Interviewer: What surface does this minibinder cover on its target, a metallopeptidase family protein from Planctomycetia?

The target sequence is MVIRSWPRSTRELSSMNSELRNHFDTELDAVLAALPEAVHQILDQVPLYVEDYPSLGLMKQLQILHRSHLCGLYTGIPLTEKSVTHSGILSDAIQIFREGIIAQTISVAGNLTRDELRNQIRITILHELGHFHGLSEDDLQALGYG

The starting binder, 71 residues long, is MLILFDDREEWQEAVDWAEEQGVAFRYFALYLKGRHEYAVVTDDEDLLADYRRARPEFLARQRRAGRYRRR

The two are predicted to dock like this:
Amino acid sequence: MVIRSWPRSTRELSSMNSELRNHFDTELDAVLAALPEAVHQILDQVPLYVEDYPSLGLMKQLQILHRSHLCGLYTGIPLTEKSVTHSGILSDAIQIFREGIIAQTISVAGNLTRDELRNQIRITILHELGHFHGLSEDDLQALGYG
Amino acid sequence: MLILFDDREEWQEAVDWAEEQGVAFRYFALYLKGRHEYAVVTDDEDLLADYRRARPEFLARQRRAGRYRRR
Repeated sequence: MVIRSWPRSTRELSSMNSELRNHFDTELDAVLAALPEAVHQILDQVPLYVEDYPSLGLMKQLQILHRSHLCGLYTGIPLTEKSVTHSGILSDAIQIFREGIIAQTISVAGNLTRDELRNQIRITILHELGHFHGLSEDDLQALGYG
Repeated sequence: MLILFDDREEWQEAVDWAEEQGVAFRYFALYLKGRHEYAVVTDDEDLLADYRRARPEFLARQRRAGRYRRR
């Protein structure tokens, strides 16, 4: 066993590069700005969270072997736990993961191109939103489902 | 306990059925390496076997109620 002394190095070994995160977030903003109004109305009901990669607890729970494999996650809660009389504390949500989407972009395009990064962000968001239980047929068409 | 599904429609059916039973669970759709995977997480160790046993009657009942008829 080799022990290294990193005053902040454990965080650096686990952390995503901040410039890469900022690049991702710039392209995410562009994708969100380009989404149709109908999609934004769905996003008002299903919060979107952005993370660098899934937590170790989540990876264990879902048996995910590599943090960079997960691009998106829809988490659903049974309707009985979403009672209207509850203060709305629990809700469905989507998460997207910067590292996973970047890895997928490179896998598809051979490198981290702006256009393919935007495409993979859009695909990930729209595919996960399609699992929301409250969608109408018009909502599904707006997401690209027939 | 983690239950994995290859098929979105089977996963949705299982979720709808588990909802009717009042079982505590969470459900997930994962986008992994360009592919979708579907999951249910529950402490009920018998949930999958119970669902498989109940499924034919459940689906027949849902079709009579007009569910799963969309084109």

Designer: It covers a strand edge, target C71 to G76, which pairs backbone to backbone with the binder's second strand. Beside it lie the target's hydrophobic L62, I64 and L70, and a helix bearing H127, E128 and H131. All structures and binding outcomes here are computed, not measured.

Interviewer: The starting binder is our template, the design to beat. How should a variant with W11->L, E19->W and Y27->H rank against it?

Designer: Below it, by prediction. In the binder's first helix, L11 loses a faint contact with target H131, and W19 trades hydrogen bonds to the target's L79 and T80 backbone for contact with H133. Binder H27 keeps the strand pairing but leaves target I77. The template stays.

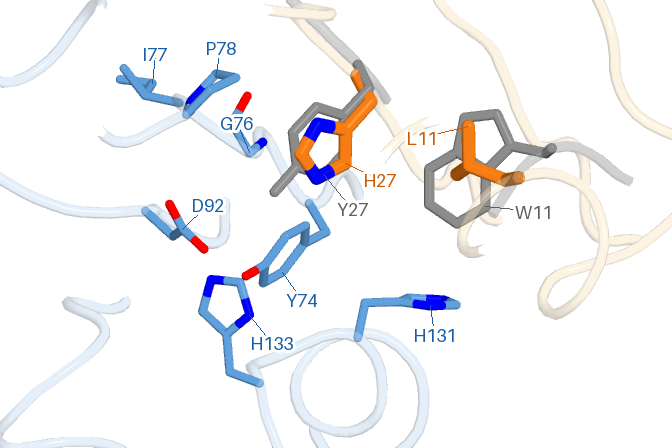
Y27->H and W11->L near target G76, I77 and H131, with old side chains gray, new ones orange and target residues blue. The close-ups each come from a single predicted structure, whose polar contacts are dashed; the text counts only contacts that most of the models share.

Interviewer: Tell me whether F28->E, L32->R and K33->M leave binding better or worse.

Designer: Far worse in the prediction, with no reliable bound structure. In the template, F28 lies against target L62, L73 and T75, while binder L32 and K33 meet target H69. Putting a charge against leucines is a plausible cost.

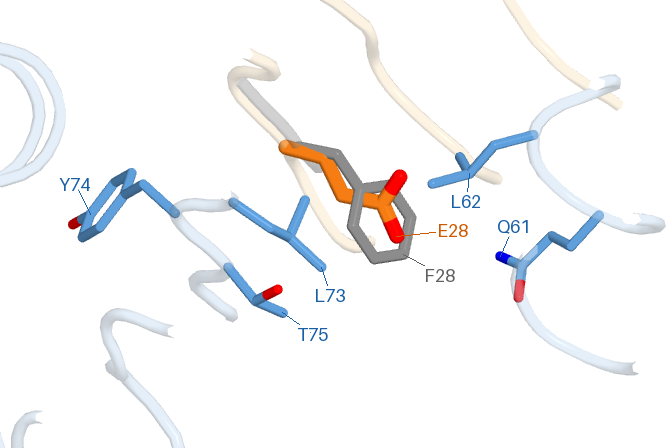
F28->E beside target L62, L73 and T75.

Interviewer: Is Y27->L, F28->L and A29->W an upgrade?

Designer: No, a large predicted downgrade, and the binder's placement is uncertain. All three sit in the pairing strand. Binder A29 bonds to the backbone of target Y74 and fits against H131, where tryptophan may lack room.

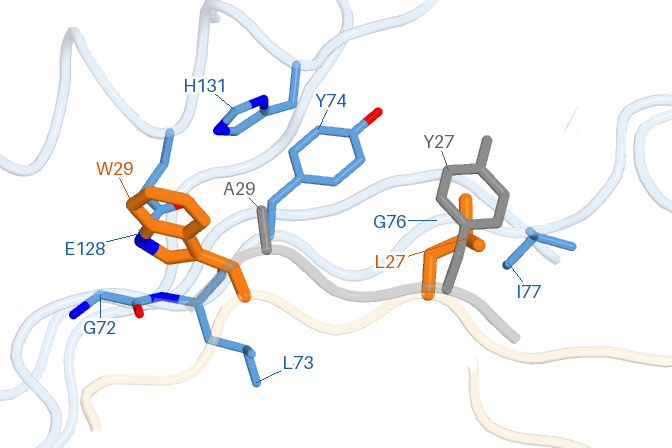
A29->W and Y27->L laid onto the template's pose, near target Y74, G76 and H131.

Interviewer: True or false: with F25->S, A29->V and V41->P, the binder no longer binds as well as the template.

Designer: True, it is expected to bind far less well, and no convincing complex emerges. The original residues touch target P78, H131 and Q61, respectively. Serine removes a ring, valine adds bulk, and proline may disrupt the binder's third strand.

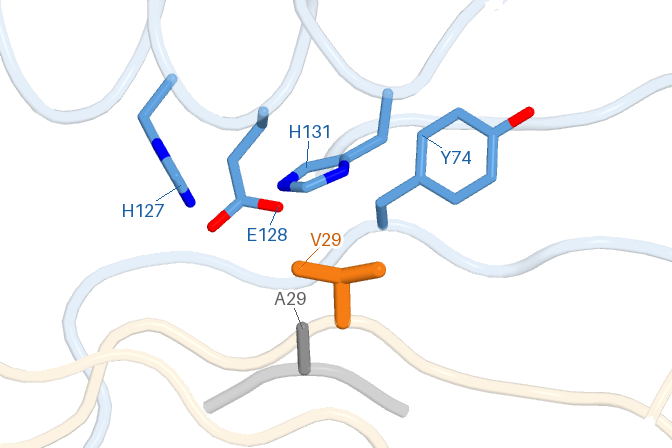
A29->V near target Y74, E128 and H131.

Interviewer: Where do L2->I, F25->E and F28->I rank?

Designer: Far below the template, with no trustworthy modelled arrangement. Binder L2, in the first strand, normally meets target L62 and Q63. Losing the two aromatic rings that cover target P78 and L73 may matter, but the changes aren't separated.

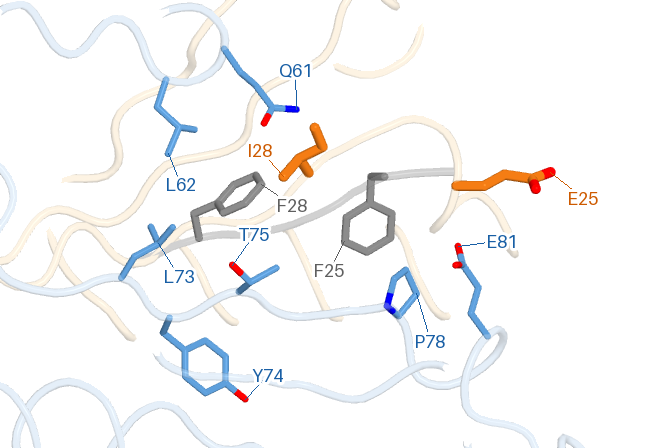
F28->I and F25->E laid onto the template's pose, near target L62, L73 and P78.

Interviewer: Is binding better or worse with L30->A, G34->S and R70->N?

Designer: Predicted to be worse. Binder L30 nestles among target L62, I64, L70 and L73, a patch alanine only grazes. New hydrogen bonds, including one from the binder's loop residue S34 to target Q104, apparently don't compensate. Binder position 70 makes no lasting contact either way.

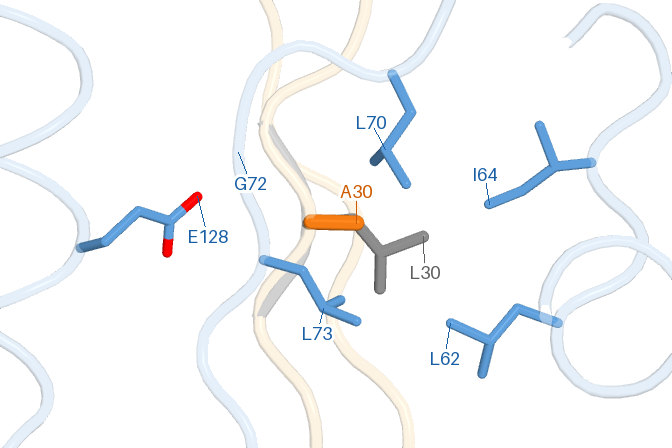
L30->A among target L62, I64, L70 and L73.

Interviewer: Would R8->H, W11->T and L30->Y be an upgrade?

Designer: No, a steep computed downgrade. Binder H8 still bonds to target H131 but switches its backbone partner from G130 to L135, and binder T11 loses touch with the target. Binder Y30 reaches the patch's three leucines but misses I64. With the previous round, this suggests leucine fits that patch better than alanine or tyrosine, though neither change comes alone.

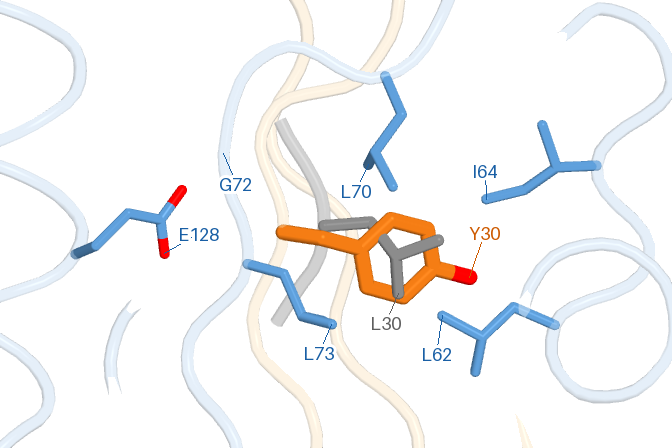
L30->Y among target L62, I64, L70 and L73.

Interviewer: True or false: L32->I weakens binding.

Designer: False; it is predicted to bind about as well. At the end of the pairing strand, isoleucine keeps target H69 and L70 and adds I64. Either hydrophobic shape seems acceptable, and the template keeps leucine.

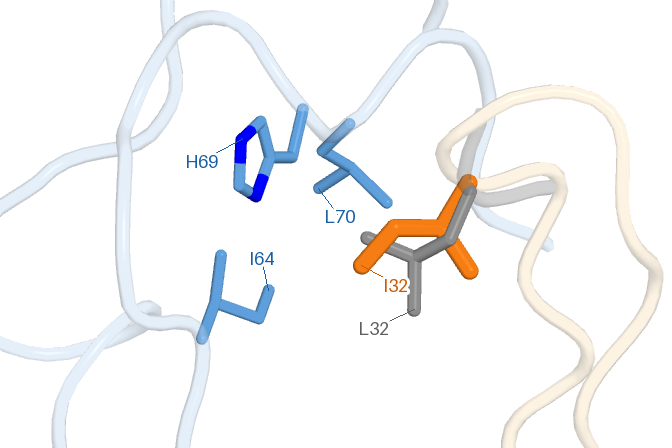
L32->I beside target I64, H69 and L70.

Interviewer: How should Y31->D be ranked?

Designer: Above the template in predicted binding, so it is carried forward. Aspartate preserves the strand's backbone bonds to target C71 and G72. However, it gives up tyrosine's contacts with target I123 and T124, loses a backbone hydrogen bond to E128, and puts a negative charge near that glutamate. These contacts don't explain the gain.

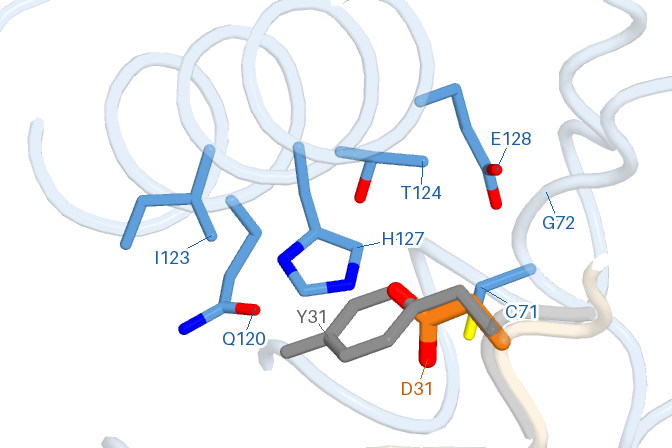
Y31->D near target C71, G72, I123, T124 and E128.

Interviewer: Tell me whether F25->D, D31->P and L32->F help or hurt.

Designer: They hurt predicted binding badly, leaving no dependable placement. Proline lacks a backbone NH, so it could break the pairing with target C71 and G72. The other changes put a charge by target P78 and a larger side chain by H69, and may contribute too.

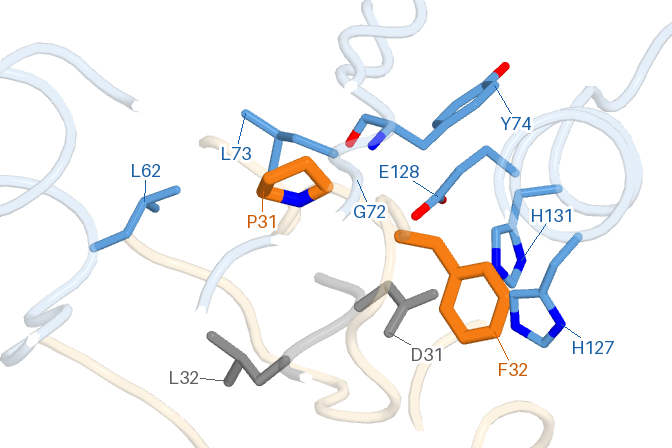
D31->P and L32->F laid onto the template's pose, with target G72, L73 and E128.

Interviewer: Is F28->Y, K33->L and E57->R an upgrade?

Designer: Yes, a predicted upgrade, and the new template. Binder Y28 keeps the ring against target L62, L73 and T75 while adding a hydrogen bond to Q61. In the binder's loop, L33 retains the backbone bond to target H69 and also reaches A103 and Q104. Binder position 57, in the second helix, stays off the interface. Either set of new contacts could help.

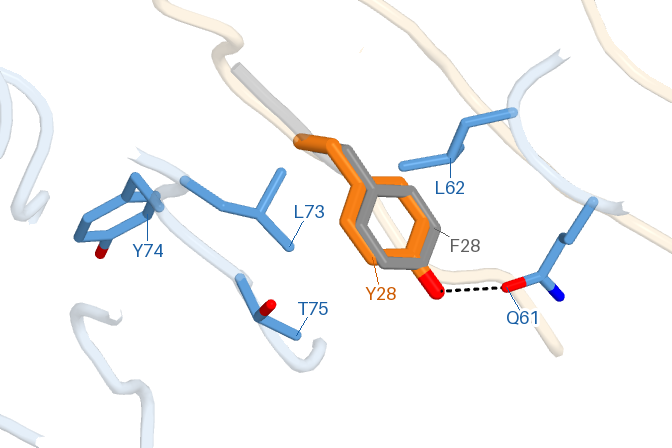
F28->Y beside target Q61, L62, L73 and T75.

Interviewer: True or false: with A24->R, binding falls off.

Designer: False; modelled binding is about equal, so the template stands. Both side chains at this loop position only brush target E81, and arginine forms no salt bridge. Binder Y28 loses its bond to target Q61, which suggests that bond isn't decisive.

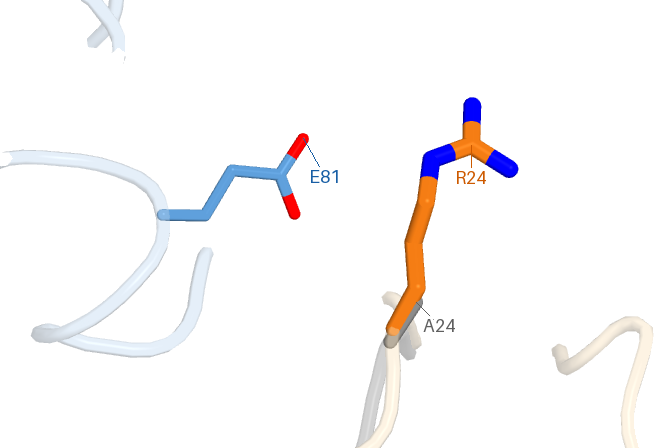
A24->R near target E81.

Interviewer: Where does a variant with A24->P, H36->Y and Y51->L rank?

Designer: Far below the template, by prediction, with a structure too uncertain to read. In the template, A24 skims target E81, third-strand H36 rests on target H127, and second-helix Y51 has no stable target contact. That doesn't identify a cause.

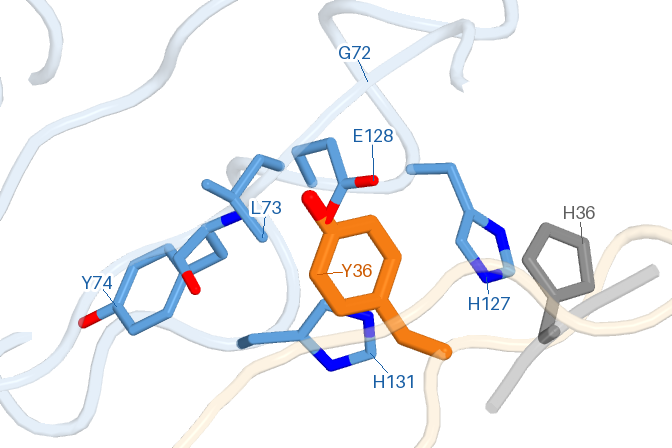
H36->Y laid onto the template's pose, near target H127, E128 and H131.

Interviewer: Better or worse with H36->Y, V41->E and R69->P?

Designer: Neither; predicted binding looks about equal, and the template stays. Binder Y36 lies against target H127 as histidine does. Binder E41 keeps valine's contact with target Q61 and adds a hydrogen bond. Binder position 69 remains outside the interface.

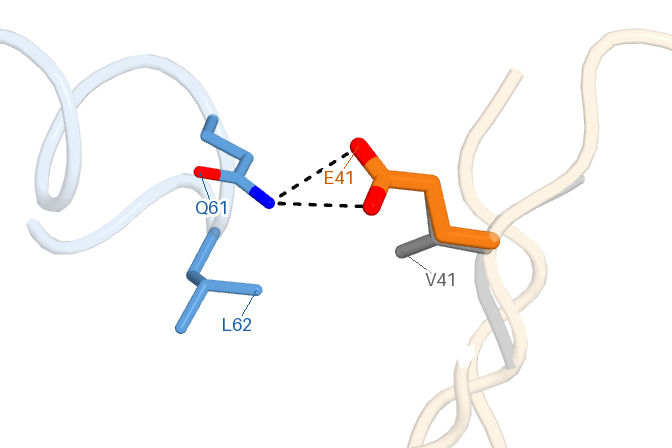
V41->E beside target Q61 and L62.

Interviewer: Is A24->P alone an upgrade?

Designer: No, more of a sidegrade in the prediction, and it isn't kept. Proline still only grazes target E81, although binder Y28 again loses its bond to target Q61. So this change alone doesn't account for the drop seen alongside H36->Y and Y51->L.

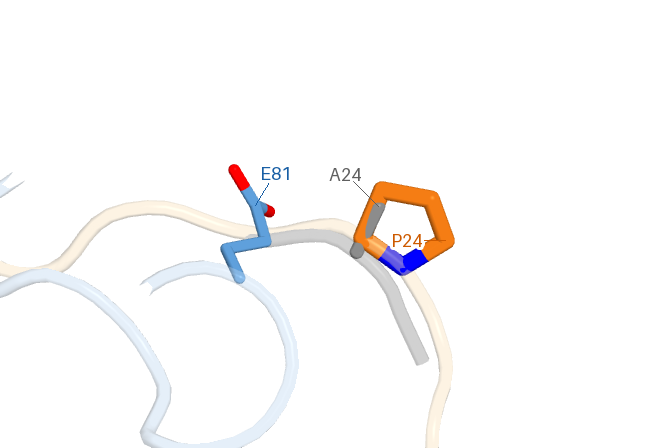
A24->P near target E81.

Interviewer: True or false: with H36->Y, V41->E and Y51->L, the binder no longer matches the template's grip.

Designer: False; it is predicted to bind better, and all three changes are kept. Binder Y36 maintains the contact with target H127, and binder E41 replaces valine's packing against target Q61 with a hydrogen bond. That pair comes out level when accompanied by R69->P, so either L51 helps indirectly or P69 cancels a benefit. Neither touches the target steadily, so the contacts can't decide.

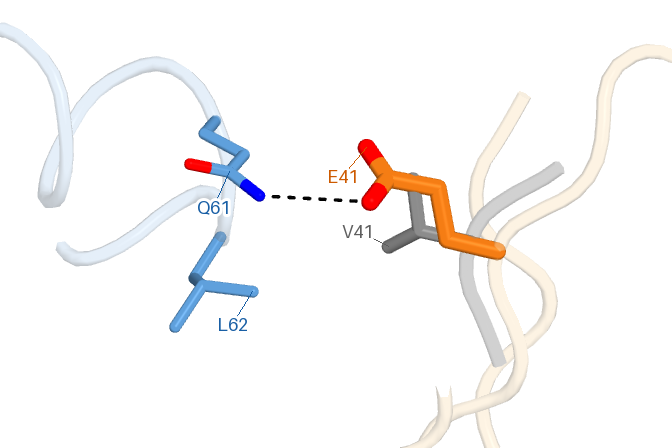
V41->E with target Q61 and L62.

Interviewer: Which design is best overall?

Designer: That one, predicted to bind far better than the start, with a confidently modelled interface. It carries F28->Y, Y31->D, K33->L, H36->Y, V41->E, Y51->L and E57->R.

Its sequence is MLILFDDREEWQEAVDWAEEQGVAFRYYALDLLGRYEYAVETDDEDLLADLRRARPRFLARQRRAGRYRRR

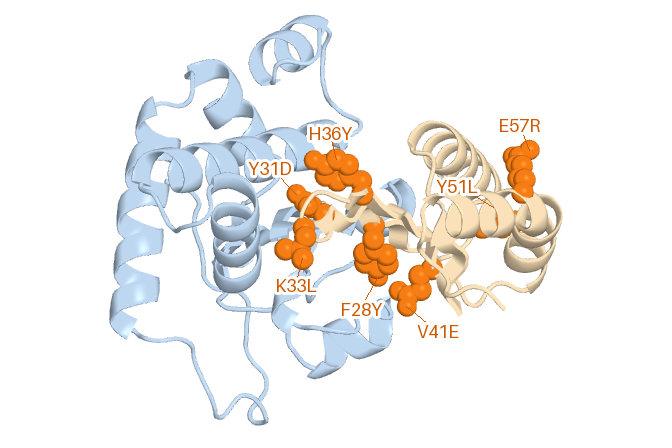
The final complex, with the target pale blue, the binder pale orange and side chains that differ from the start as orange spheres.

Interviewer: What does this target want from a binder?

Designer: The predictions favor intact backbone pairing from binder positions 27, 29, 31 and 33 to the target stretch from H69 to G76. Along it, they favor an aromatic ring at 28 and leucine at 30 against the hydrophobic patch, small alanine at 29, and leucine or isoleucine at 32. Aspartate at 31 is the only gain isolated to one change, and it remains unexplained. Binder L33 by target Q104, a ring at 36 by target H127, and hydrogen-bonding side chains at 28 and 41 by target Q61 are supported only in combination.

The predictions disfavor variants that remove the rings at binder 25 or 28, enlarge 29, resize 30, or put proline in a strand, though each of those warnings comes from several changes made together.